# Nanobody substitutions against a fission yeast NADH-ubiquinone oxidoreductase subunit homolog

The starting design is a 122-residue nanobody (VHH) that sets all three CDR loops against its target, the mitochondrial NADH-ubiquinone oxidoreductase 24 kDa subunit homolog C11E3.12 of Schizosaccharomyces pombe. All structures and binding effects here are computed predictions, and none has been measured.

Target sequence: MKPIRFFKPENLQLAKAILARYPLRFQSAALVPLLDLAQRQHGTWIPPTAMYEIASLAGVSIDYVHSLILAYPNDFFWRPKKPRVRICNSWMCQQAAEEQGNSNWDSQCRSVATKYGFDVENTGCLGNCFQGPAMWINDKIYGVNTKEKLVDIMEALTQKKN

Starting design: EVQLVESGGGLVQPGGSLRLSCAASGFTFSDYAMGWFRQAPGQEREFVALITWSGGSTNYEDSAKGRFTISRDNAKNTVYLQMNSLKPEDTGVYFCAASWGLMYDSRGYHYWGQGTQVTVSS

Predicted structure:
């Protein structure tokens, strides 16, 4: 009785347009673009509600949708990836922060990152610290030397401020 | 409340024609793909025809191809099945059904009508 609904109205129309590109008996060919659309809507992974709606729209089993996600583990994720910041605490990055007037840099970064819902941990030298002080944010290296720059990055990654 | 109400069934001679209608209410009709199924006594519901959300594409079970035409009017919340060149094996109860997606299996349809009897007999 109650269809499972995941897609926002705009994306549901896109999903139906994607499906319209394929013959009715070959709708499984649309699954990769549909999974990509679902992951983009949800953020970084595909929740079960999206899997169920895609299966229904395309006329395939839920097991088939799940197996396709597992077959492309570098492209599709079926569990939330925990967002993480790894702050370089090497003495070279600490000295770079001190030279820029940020002797409490580690504490400031933790405060900002925690506010945006990131797990925070320390790490040793990240290699080329040419943009120091260095940190990893979701497995990308950033050189960040002000609280304002960190806030800008966190807002861009989480879209919490407009 | 969701309602699907079929009409247009009846008794017809072999080679004759019938036009089934299904009036929908209680849901956003244009968001659903529509299908027709038929059921003879003692048998499972069999897929007959499917039409996409906008009406842009249709599909039919093999014996219905060339004889049956599914259509929809989203402004009137109605789906139709035009049945031509009717054969005795077309006899059964015809059900209108709505699905979120493009489903050929009766278990994938969310809403069902009560059915209308079609009898093809000399």

Numbering runs sequentially along each chain, without an antibody scheme. In the binder's CDR1, Asp31 makes a backbone hydrogen bond to target Lys16, and Tyr32 rests on target Pro3. In CDR2, Trp53 lies against target Lys16 and Leu57, and Ser57 meets target Leu24. CDR3 contributes Trp100, Leu102, Met103 and His110, mostly facing the target's N-terminal region and its stretch from Glu53 to Gly59.

Each design adds a substitution to the current lead, the best design so far, and is compared with it.

## The middle of CDR3 and the edge of CDR2

True or false: W100R, in CDR3, is predicted to cost the binder some of its binding?

Result: True, predicted binding is weaker. Binder Trp100 nestles among target Pro3, Arg5, Leu12, Glu53 and Leu57 and hydrogen-bonds to Glu53. With arginine, the binder has no reliable placement. Arginine can donate hydrogen bonds, but it probably covers this partly nonpolar patch poorly and brings a positive charge near target Arg5. Trp100 stays.

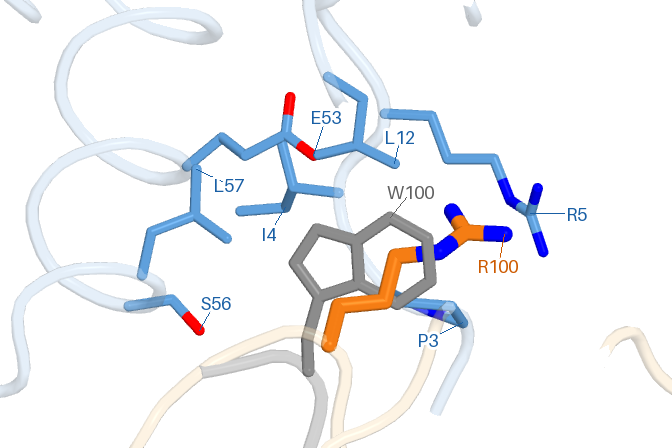
W100R, with the old side chain in gray, the new one in orange, and target residues including Pro3, Arg5, Leu12, Glu53 and Leu57 in blue. In every panel, a dashed line is a polar contact in that particular model; the discussion ignores those that don't recur across predictions.

Would the G101I design, altered in CDR3, be expected to bind better or worse than the current lead?

Result: Worse, by prediction. Binder Gly101 only grazes target Ser56 and Leu57, and with isoleucine the modelled pose becomes uncertain. There may be no room for a branched side chain, or the loop may need a backbone shape that glycine adopts more easily. Gly101 is kept.

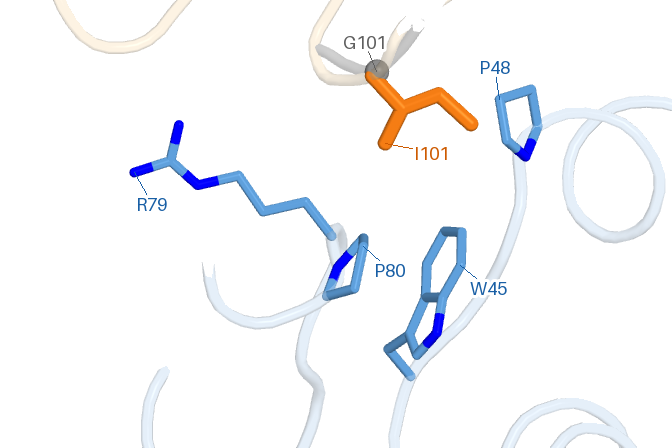
G101I, with the old binder laid onto the new pose and target Trp45, Pro48, Arg79 and Pro80 drawn.

In which direction does N59D, in CDR2, push predicted binding?

Result: Upward. Binder Asn59 makes only glancing contact with target Leu24 and Arg25, whereas Asp59 forms a salt bridge with Arg25. The two side chains have nearly the same shape, so the gain likely comes from placing a negative charge opposite the arginine. The N59D design becomes the current lead.

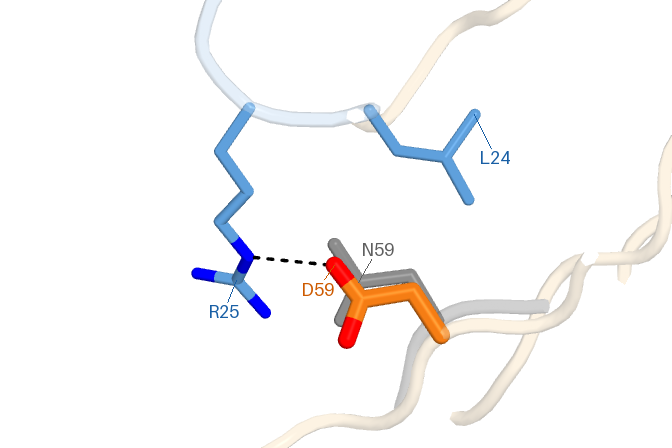
N59D beside target Leu24 and Arg25.

True or false: W100Y, in CDR3, would weaken modelled binding?

Result: True, and by a large margin. The hold of Trp100 on target Pro3, Arg5, Leu12 and Leu57, with its hydrogen bond to Glu53, gives way to a complex that cannot be modelled with confidence. Tyrosine is aromatic and can donate a hydrogen bond, which suggests that the size and geometry of tryptophan's fused rings matter too. The current lead is unchanged.

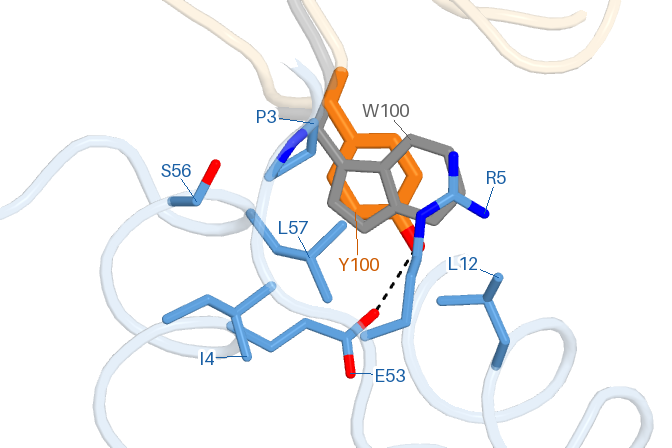
W100Y with target residues including Pro3, Arg5, Leu12, Glu53 and Leu57.

## Along the CDR3 loop

Is the H110N design predicted to bind better or worse than the current lead?

Result: Better. Binder His110 leans on target Pro3. Asn110 instead engages target Met1, with hydrogen bonding between the two backbones and from its side chain to the Met1 backbone. A small amide plausibly suits the exposed main chain at the target's N terminus, though these bonds may not be the cause of the gain. H110N is carried forward with N59D.

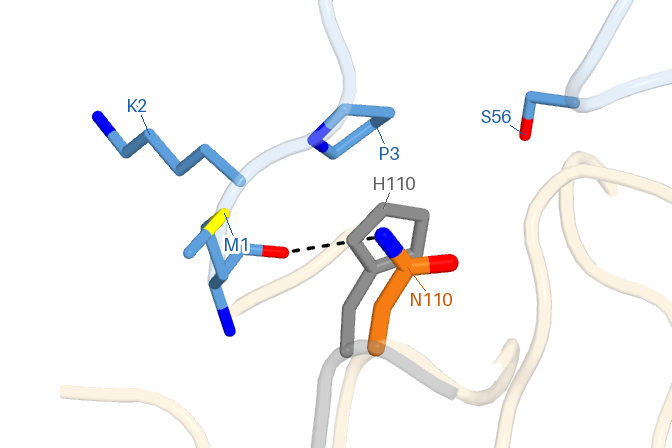
H110N near target Met1, Lys2, Pro3 and Ser56.

Which way does M103F move computed binding?

Result: Nowhere much; it stays about level. Binder Met103 touches target Gly59, and Phe103 extends that contact to Ser56. Elsewhere, binder Lys65 comes close to the like-charged target Arg25. The added contact may be too small to matter, or repulsion may offset it. The current lead keeps Met103.

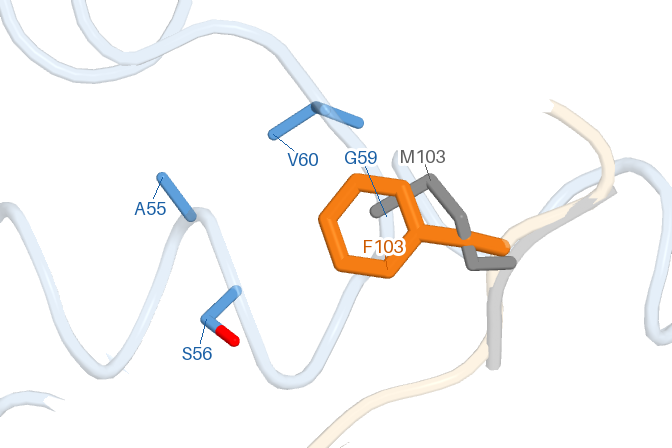
M103F alongside target Ala55, Ser56, Gly59 and Val60.

True or false: W100L is expected to reduce binding to the target?

Result: True, and the predicted loss is large. Trp100 spans target Pro3, Arg5, Leu12, Glu53 and Leu57, but the leucine design finds no dependable pose. Leucine is smaller and its side chain cannot hydrogen-bond to Glu53. Together with arginine and tyrosine, it suggests that this site needs a broad flat surface and a well-placed donor in the same residue. Trp100 remains.

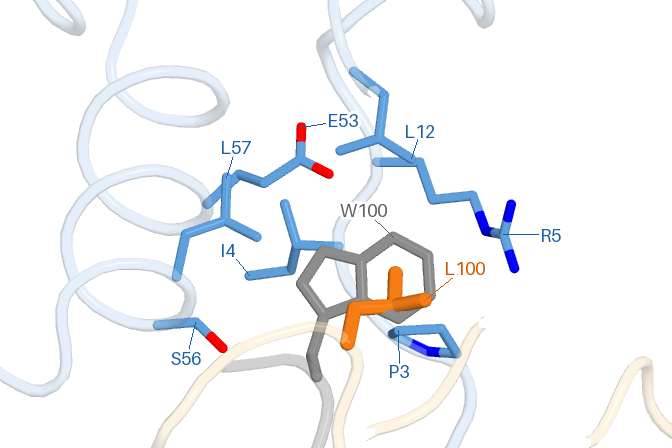
W100L with target residues including Pro3, Arg5, Leu12, Glu53 and Leu57.

## The surface formed by CDR2 and CDR3

Would the D59I design, altered in CDR2, bind better or worse than the current lead in the model?

Result: Far worse. Isoleucine cannot make the salt bridge that binder Asp59 forms with target Arg25, and the binder's position becomes doubtful. Neutral asparagine supports a pose without that bridge, so a branched nonpolar side chain probably carries a penalty of its own here. Asp59 stays.

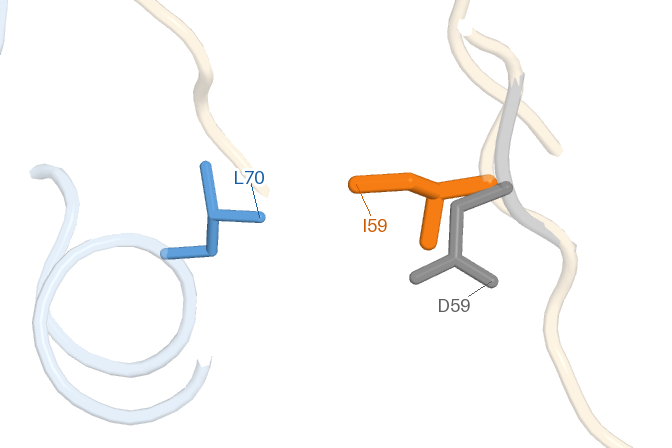
D59I, with the old binder laid onto the new pose and target Leu70 drawn.

In which direction does M103W, in CDR3, shift predicted binding?

Result: Sharply upward. Where binder Met103 meets only target Gly59, Trp103 covers Ser56, Gly59 and Val60 and hydrogen-bonds to the backbone of Ser56. Phenylalanine brings no clear gain here, so an aromatic ring alone seems insufficient. Tryptophan's longer reach and ring NH likely suit the end of this target helix, since helix ends often leave carbonyls exposed. The current lead is now N59D+M103W+H110N.

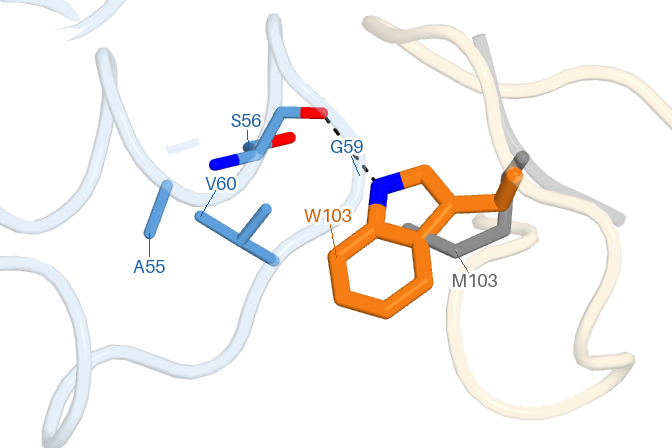
M103W alongside target Ala55, Ser56, Gly59 and Val60.

True or false: W53Y, in CDR2, would cost the binder some predicted affinity?

Result: True, predicted affinity falls. Both Trp53 and Tyr53 lie against target Lys16, so the local contact does not explain the drop. Farther away, binder Leu102 loses its backbone hydrogen bond with target Leu57, binder Tyr104 leaves target Leu24, and binder Tyr111 leaves target Met1, while binder Asn110 picks up target Pro3. The smaller ring may let the whole nanobody settle differently. Trp53 is kept.

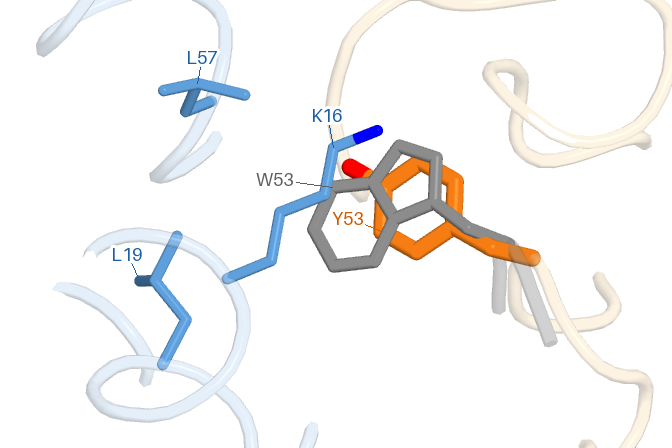
W53Y near target Lys16, Leu19 and Leu57.

Is the Y104D design, altered in CDR3, expected to bind the target more or less tightly than the current lead?

Result: Far less tightly, by prediction. Binder Tyr104 lies across target Leu24 and Arg25, whereas Asp104 has no lasting contact with the target. Target Arg25 also loses its salt bridge with binder Asp59 and its hydrogen bond with the backbone of binder Tyr60. Target Leu24 trades binder Ser57 for Leu50 and Asp59, and binder Trp53 reaches target Leu19. The tyrosine ring may help hold the arginine in place for its partners, which an extra acid apparently cannot do. Tyr104 stays.

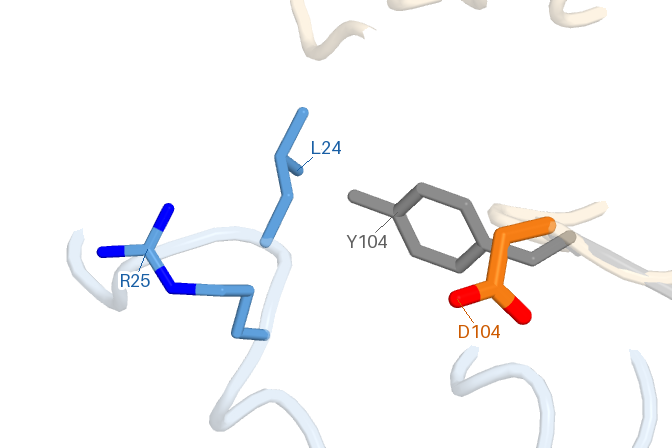
Y104D beside target Leu24 and Arg25.

Which way does W53M, in CDR2, push modelled binding?

Result: Steeply downward. Binder Trp53 rests along target Lys16, and with methionine no trustworthy pose emerges. Tyrosine costs less than methionine here, suggesting that a broad, rigid ring supports the lysine's hydrocarbon stem better than a flexible chain does. The current lead retains Trp53.

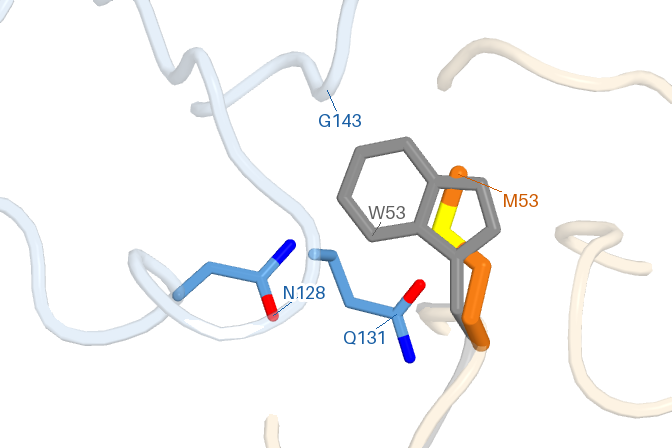
W53M, with the old binder laid onto the new pose and target Asn128, Gln131 and Gly143 drawn.

True or false: Y104W, in CDR3, is predicted to weaken binding?

Result: False, predicted binding is about the same. Like Tyr104, Trp104 covers target Leu24 and Arg25, and it also reaches Gln27. Binder Asp31 gains a salt bridge with target Lys16, and binder Trp53 meets target Leu19. However, binder Tyr60 loses its backbone hydrogen bond to target Arg25, and binder Tyr111 parts from target Met1. Either ring seems to serve, with gains and losses perhaps cancelling. Tyr104 remains.

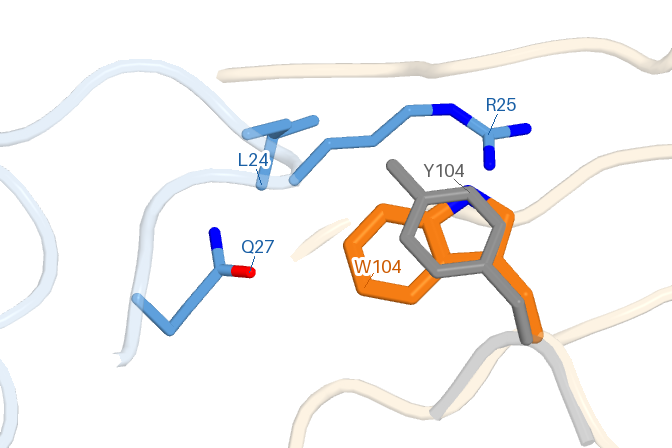
Y104W beside target Leu24, Arg25 and Gln27.

Would the N110L design, altered in CDR3, be expected to bind better or worse than the current lead?

Result: Neither; the predictions are about equal. Leu110 exchanges the hydrogen bonds of Asn110 with target Met1 for nonpolar contact with target Pro3. Binder Leu50, Trp53 and Asp59 gain packing against target Leu24, Leu19 and Arg25, respectively, while binder Tyr32 loses target Pro3 and binder Tyr111 loses target Met1. The Met1 hydrogen bonds therefore seem replaceable. The contacts do not explain why histidine, which also touches Pro3, does less well. Asn110 is kept.

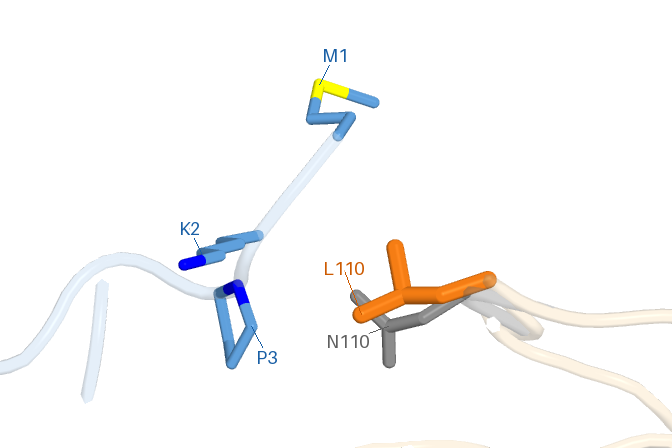
N110L near target Met1, Lys2 and Pro3.

## The whole interface

The best design overall is N59D+M103W+H110N. It is predicted to bind far better than the starting design, and its interface is modelled with confidence.

Final design: EVQLVESGGGLVQPGGSLRLSCAASGFTFSDYAMGWFRQAPGQEREFVALITWSGGSTDYEDSAKGRFTISRDNAKNTVYLQMNSLKPEDTGVYFCAASWGLWYDSRGYNYWGQGTQVTVSS

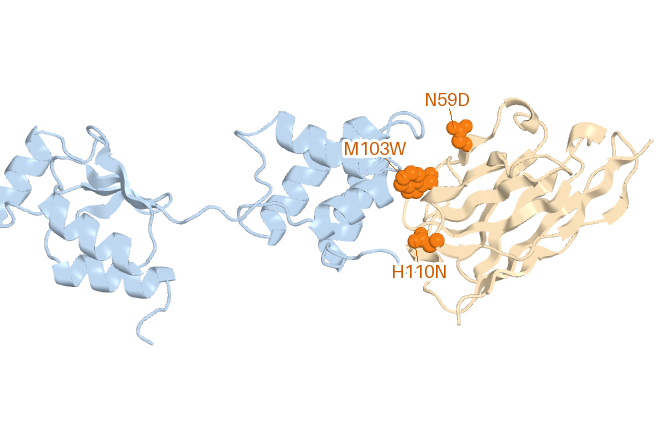
The whole final complex, with the target in pale blue, the binder in pale orange, and the side chains changed by N59D+M103W+H110N as orange spheres.

What does this target want from a binder?

The predictions favor tryptophan at binder position 100, between target Pro3 and the helix bearing Glu53; at 103, over target Ser56, Gly59 and Val60; and at 53, along target Lys16. Around target Leu24 and Arg25, they favor aspartate at binder position 59 for the salt bridge, with tyrosine or tryptophan at 104 as a flat cover. At binder position 110, asparagine is preferred to histidine, and leucine does about as well as asparagine.

The predictions argue against replacing binder Trp100 or Trp53, even with tyrosine, against isoleucine at binder positions 59 and 101, and against trading the ring at 104 for a short acid, even though a target arginine lies nearby.